The target is an NlpC/P60 domain-containing protein from an unclassified Ketobacter.

Target sequence: MTLVSLALLLAGCSTPSGYNSTPYVKASSNADQSADSQAVPLTAAAKKDLAYRAGVAQTLYQQYHDWKHVPYRWGGMNRKGVDCSAFVYLTYANKFNVELPRTTQYQAAVGSPLAKHQLRAGDLVFFKTGRKNRHVGMYVESGKFLHVSEQKGVVISDLDNVYWSKHYWMARRVE

Starting minibinder sequence: MPDDIDLSDPEDREAFAARLAYLFLKAENGQDPGGPFTPEQEAEYQRLAAKMNELMDEDPELYAAIKRLFEELQ

This is the structural model for those sequences.
Amino acid sequence: MTLVSLALLLAGCSTPSGYNSTPYVKASSNADQSADSQAVPLTAAAKKDLAYRAGVAQTLYQQYHDWKHVPYRWGGMNRKGVDCSAFVYLTYANKFNVELPRTTQYQAAVGSPLAKHQLRAGDLVFFKTGRKNRHVGMYVESGKFLHVSEQKGVVISDLDNVYWSKHYWMARRVE
Amino acid sequence: MPDDIDLSDPEDREAFAARLAYLFLKAENGQDPGGPFTPEQEAEYQRLAAKMNELMDEDPELYAAIKRLFEELQ
């Protein structure tokens, strides 16, 4: 039972995984929704959004497979090492052609706030990992998020993990 | 931060951790290129970050000690 000794090393960017999920919310659009979601067909706009978000999730899994051996590094911005906000910045720049701010605190101010149950692929998830330290990742699906762990490097972790659930702060939708 | 700091010395570890914490918070509150850092502060932060990265690989126990001080000073 020696797991605990390394979990405390994080400043701003990572920690060991645990998990659980808040899955993709039901596709209930209040603009057109008049009934519950069980029998109502999706609108064309809702179908396009679902397809887009499935594509984003696939892109994030590809990003994970491309980067999963890259370690955490303070101030890192490349495949030799990357920090949490740099990875989000590089992913959005290279995969979505969107330039985010470089640092976690400014990334926490972009786009629109959203509730945890509204998370969709690509949304940014933020955590308070110290008094002033923040951590960021990208939601994928089924309660999983892609980020950079100080101990594991680029990894997919679960939002319902005891640690991540305890430190959850908020979420932002960039687009 | 002086270039001749000796991290085996507890007082130097505290000084290093304090300076790292100050620059790290300034970086997180600053902007991407052209943030509130002067060129000299940016260079200093990169030196301290590089030392932490070196310690992650070469001396995990010292890394952990400095990291704990860093977190306490925030």

All structures and binding effects here are computed predictions, and none has been measured.

What does L73A do, near the binder's C-terminus? The predicted effect is strongly negative. Binder L73 has no consistent contact with the target, yet with alanine there the complex cannot be confidently placed. The contacts do not explain this, though the leucine may support the binder's own fold. The starting design remains the parent, the best design so far.

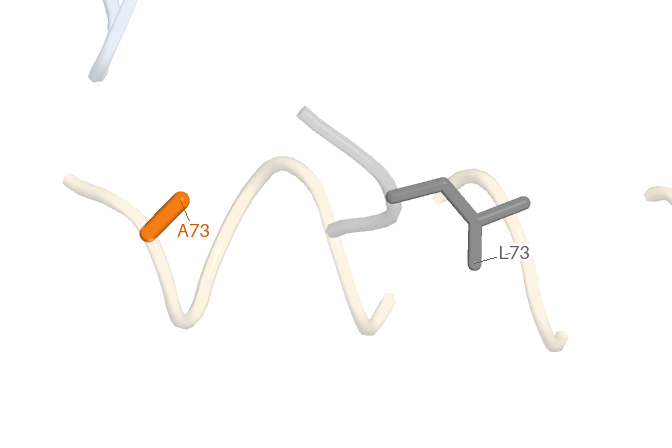
L73A on the parent's pose, with the old side chain gray, the new one orange, and no target residue (otherwise blue) close enough to draw. Here and below, any dashes link polar atoms that lie close in one sampled model; the text goes by what most predictions agree on, which may be fewer bonds.

What about E71D and Q74D together, in and just beyond helix 3? Predicted affinity is much higher. Binder E71 only grazes target L8 and N133, whereas the shorter D71 hydrogen-bonds to N133. Binder position 74 trades a hydrogen bond with N133 for a salt bridge with target R131. The pose shifts, and the backbone of binder L73 gains a hydrogen bond to target K132. Short acidic side chains plausibly suit this basic, polar loop, although neither change can be credited alone. This variant becomes the parent.

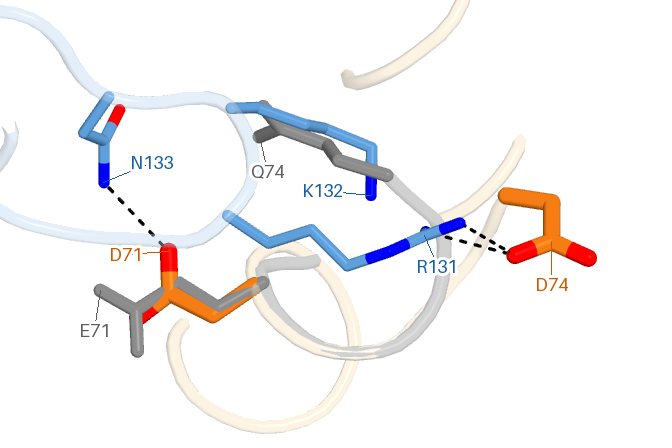
E71D and Q74D beside target R131, K132 and N133, with the old binder laid onto the new pose.

How does the binder fare with A49I in helix 2 and F70H in helix 3? The pair is heavily disfavored by the calculation. In the parent, both residues rest against target W74, and the backbone of binder F70 hydrogen-bonds to target K132. The variant has no reliable pose. Isoleucine might crowd the tryptophan, or the more polar histidine might cover it poorly; this pair cannot tell us which. Neither change is kept.

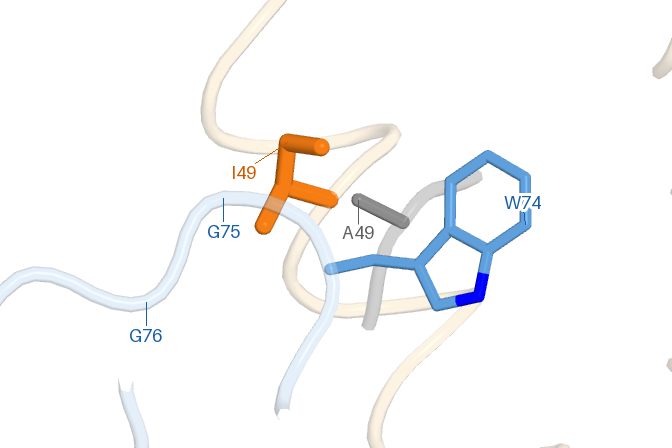
A49I near target W74, G75 and G76, laid onto the parent's pose.

What happens in helix 1 with A27S and E28L? Together they are predicted to weaken binding greatly. Binder A27 brushes target T103, while S27 makes no lasting contact. Binder E28 lies against T103 and hydrogen-bonds to the backbone of target T104 and Q105; in a shifted pose, L28 merely leans on Q105. Leucine's side chain cannot accept hydrogen bonds, a likely cost, although the serine may contribute. The parent stays.

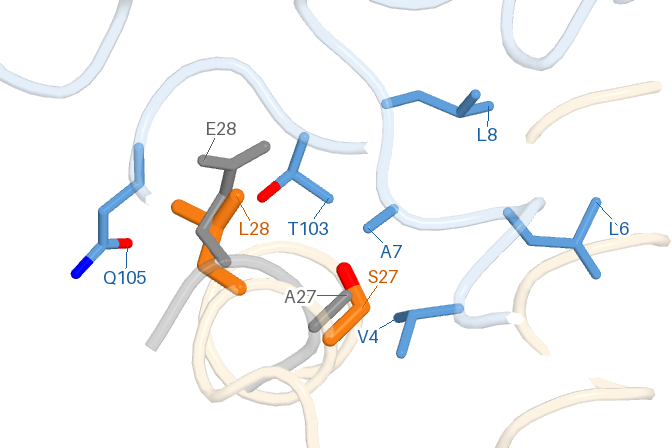
A27S and E28L near target T103 and Q105, with the old binder laid onto the new pose.

And A49I by itself? The predicted effect is strongly positive. Like alanine, isoleucine touches target W74, but it offers the indole ring more nonpolar surface. Binder F24 and F70 gain contact with target N133, and binder M56 with target E150, while the backbone bond from binder L73 to target K132 is lost. A snugger fit around the tryptophan is a reasonable inference. The earlier paired result now points to F70H, alone or in combination with the isoleucine. A49I joins E71D and Q74D in the new parent.

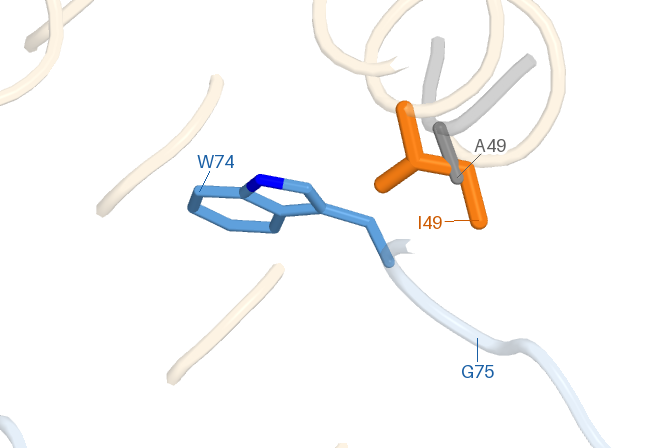
A49I beside target W74 and G75.

What follows from M56Q in helix 2 with K67D in helix 3? Predicted affinity is far lower. Binder M56 sits against target Y72 and E150, which glutamine only skims. Binder K67 lies on target W74 and forms a salt bridge with E150, whereas aspartate puts a negative charge near that glutamate. New contacts with target R131 and K132 accompany losses at N133 and T104. Repulsion is a plausible cause, but the two changes are not separated, and both are dropped.

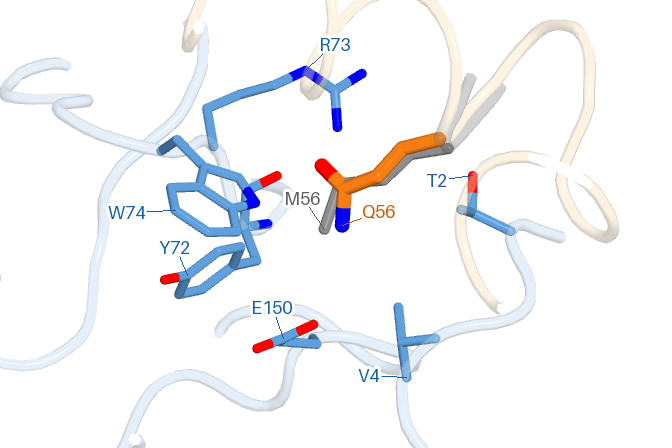
M56Q among target Y72, R73, W74 and E150.

How do the helix 2 neighbors M56F and D57N compare with the parent? The calculation strongly disfavors them, and yields no trustworthy pose. Rigid phenylalanine may not fit where flexible methionine meets target Y72 and E150. Asparagine, meanwhile, lacks the charge that binder D57 uses in its salt bridge with target R73. Either could be responsible, and the parent is retained.

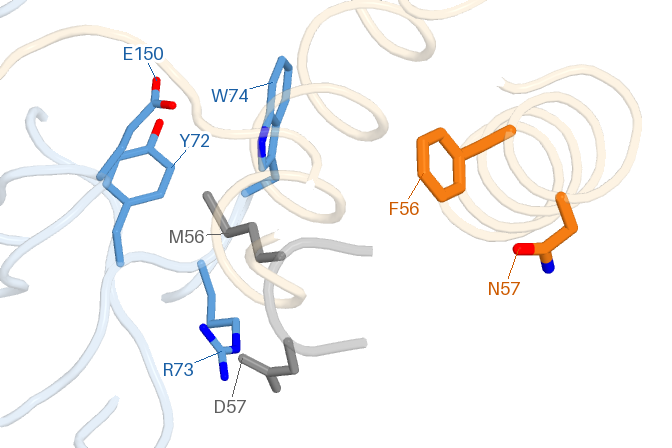
M56F and D57N on the parent's pose, near target Y72, R73, W74 and E150.

What if D71G removes a side chain from helix 3? This is predicted to weaken binding substantially. In the current parent, binder D71 rests on target G130 and makes a backbone-to-backbone hydrogen bond with target R131. Glycine scarcely reaches R131, and binder E72 loses its own backbone bond to that residue. Binder F24 and M56 also lose contact with target N133 and E150, respectively. Glycine's flexibility may loosen the end of the helix, so aspartate stays.

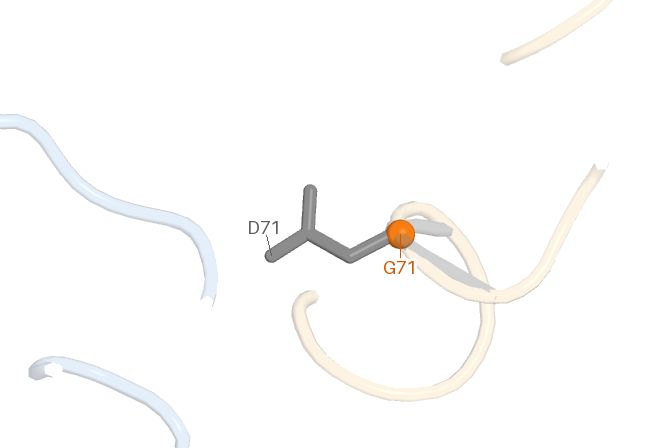
D71G, with the old binder laid onto the new pose and no target residue close enough to draw.

Where does E28F, in helix 1, leave the design? Predicted affinity is lower, by a clear but not large margin. Phenylalanine still touches target T103, but the glutamate's hydrogen bonds with target T103, T104 and Q105 are gone. The pose shifts, bringing binder F24 and F70 against target K132 and taking binder Q31 off target Y106. As with leucine here, nonpolar contact seems a poor substitute for hydrogen bonds to the target's backbone. E28 is kept.

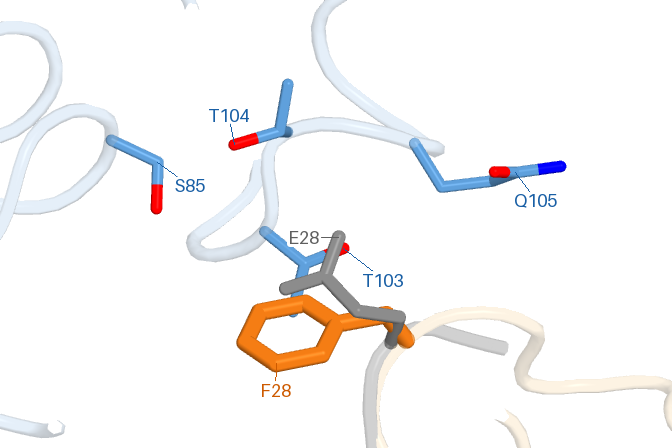
E28F near target S85, T103, T104 and Q105.

What is the effect of L20Y, earlier in the same helix? It is predicted to be sharply negative. Both leucine and tyrosine contact target W74, but the variant loses the contacts of binder F24 with target N133 and binder M56 with target E150. The bulkier, hydroxyl-bearing ring may disturb the packing around the tryptophan. Leucine remains.

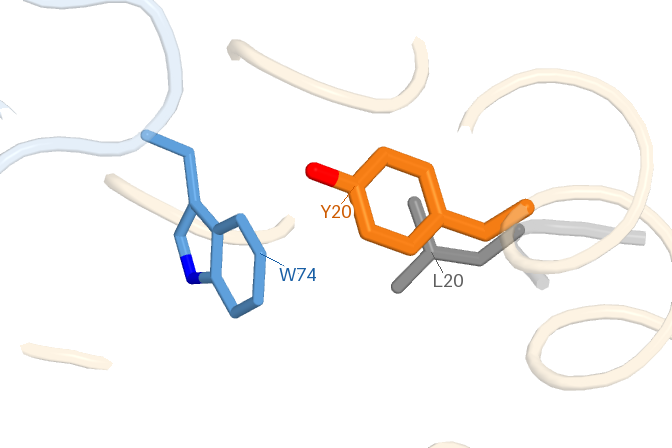
L20Y beside target W74.

How does D71W play out in helix 3? The calculation disfavors it by a wide margin. Tryptophan lies against target L8 and N133, giving up the aspartate's contact with G130 and its backbone bond with R131. Binder E28 also loses its bond to target T104, and binder F24 and M56 each lose a contact. The large ring probably seats this end of the helix differently against the loop. The parent is unchanged.

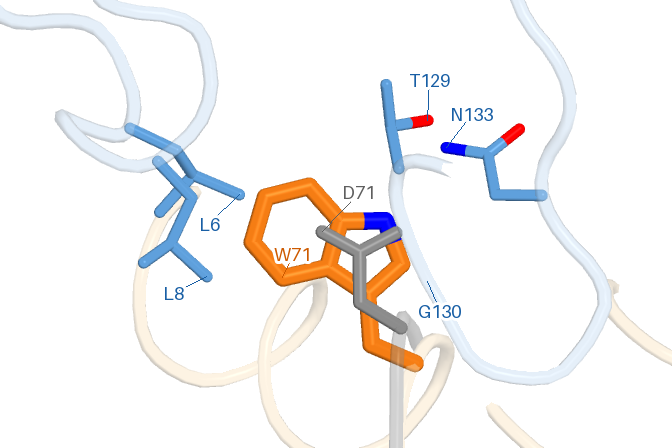
D71W near target L8, T129, G130 and N133.

What about two tyrosines, Q31Y in the loop after helix 1 and D71Y? Predicted affinity falls a long way. Binder Q31 rests on target Y106, but Y31 finds no stable partner. Binder Y71 touches target T129, G130 and N133, yet the backbone bonds from binder positions 71 and 72 to target R131 both disappear. The blame cannot be divided, although glycine, tryptophan and tyrosine all lose the bond at 71, suggesting that aspartate helps position the backbone. Neither tyrosine is carried forward.

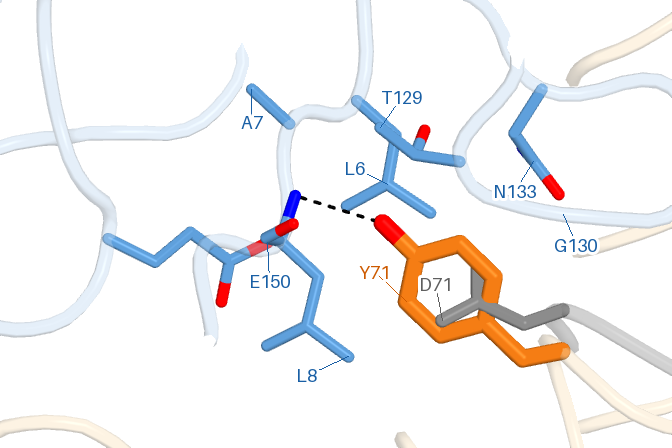
D71Y near target T129, G130 and N133.

What does Q31L do on its own? It is predicted to weaken binding severely, leaving no dependable pose. The parent's glutamine contacts target Y106, which leucine might seem equally able to do, so the contacts offer little explanation. Perhaps this binder loop needs a polar residue to hold its shape. Glutamine stays.

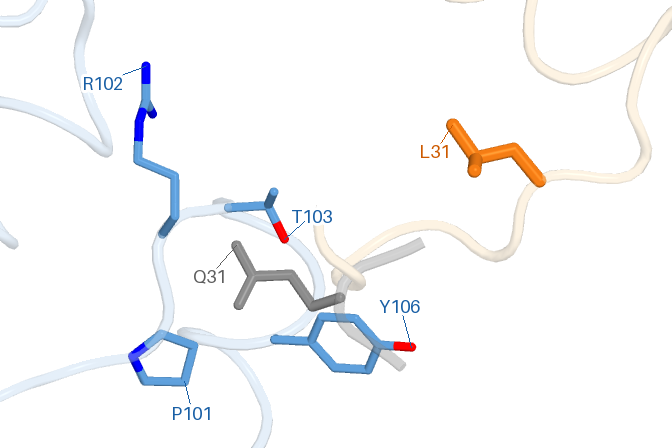
Q31L on the parent's pose, near target P101, R102, T103 and Y106.

How does M56K fare alongside K67W? The predicted effect is large and negative. Binder K56 hydrogen-bonds to the backbone of target Y72 and to target E150, but brings a positive charge close to target R73. Binder W67 spreads across target Y72, W74, N133 and E150, at the price of the lysine's salt bridge. Contacts appear at target K132 and Y106, while binder E28 loses its bonds to target T103 and T104. The added contact apparently cannot offset poorer charge pairing and lost bonds, though neither change is isolated. Both are set aside.

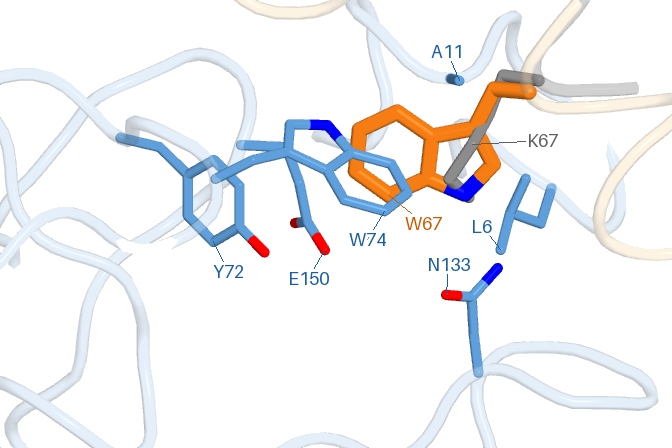
K67W among target Y72, W74, N133 and E150, with the old binder laid onto the new pose.

What comes of F24V in helix 1? Predicted affinity is much lower, and the binder cannot be placed with confidence. Binder F24 touches both target W74 and N133. Valine is probably too short to span them and is also less suited to a helix. Phenylalanine is retained.

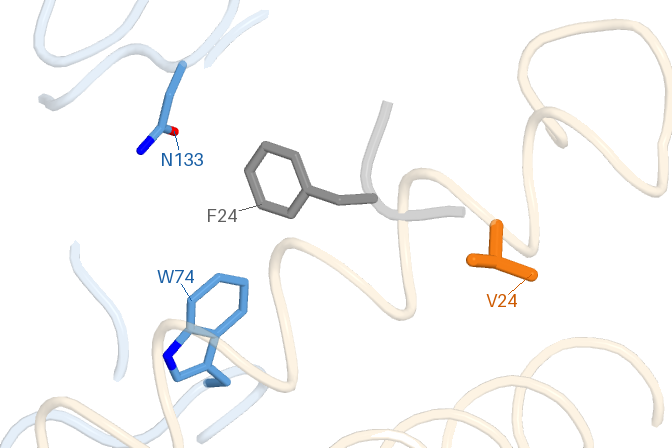
F24V on the parent's pose, near target W74 and N133.

The best design overall carries A49I, E71D and Q74D. Its modelled interface is confident, and its predicted affinity is far higher than that of the starting design.

Final sequence: MPDDIDLSDPEDREAFAARLAYLFLKAENGQDPGGPFTPEQEAEYQRLIAKMNELMDEDPELYAAIKRLFDELD

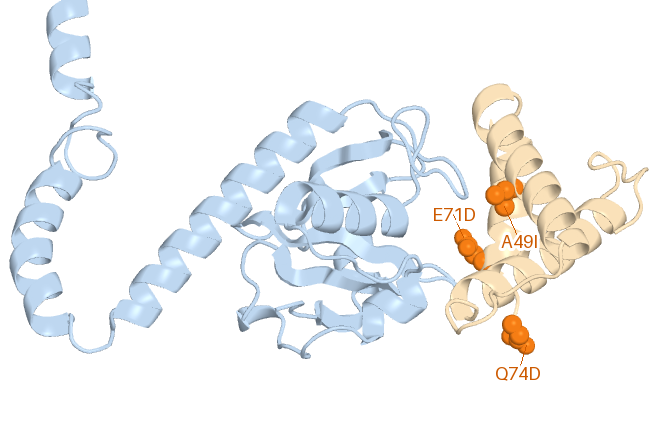
The final complex, with the target pale blue, the binder pale orange and the side chains that differ from the start as orange spheres.

So what does this target want from a binder? The predictions favor a fitted, largely nonpolar pocket around target W74, built from binder L20, F24, I49, M52 and F70, with hydrogen bonds to the tryptophan from binder N53 and Y63. Size matters: isoleucine is preferred to alanine at 49, but tyrosine at 20 and valine at 24 are disfavored.

Around that pocket, the favored design pairs binder D57 with target R73 and binder K67 with target E150, and lays flexible M56 against target Y72 and E150, although these positions were changed only in pairs. Binder E28 supplies hydrogen bonds to the backbone of target T103 to Q105, and binder Q31 meets target Y106. Aspartate is favored at binder 71, against target G130 and R131. Binder D74 arrived with it, but its salt bridge is not among the final contacts, so its own role is uncertain.

The predictions argue against nonpolar replacements at binder 28 and 31, glycine or large rings at 71, and trimming binder L73. With less certainty, they also discourage histidine at binder 70 and like charges facing target R73 or E150.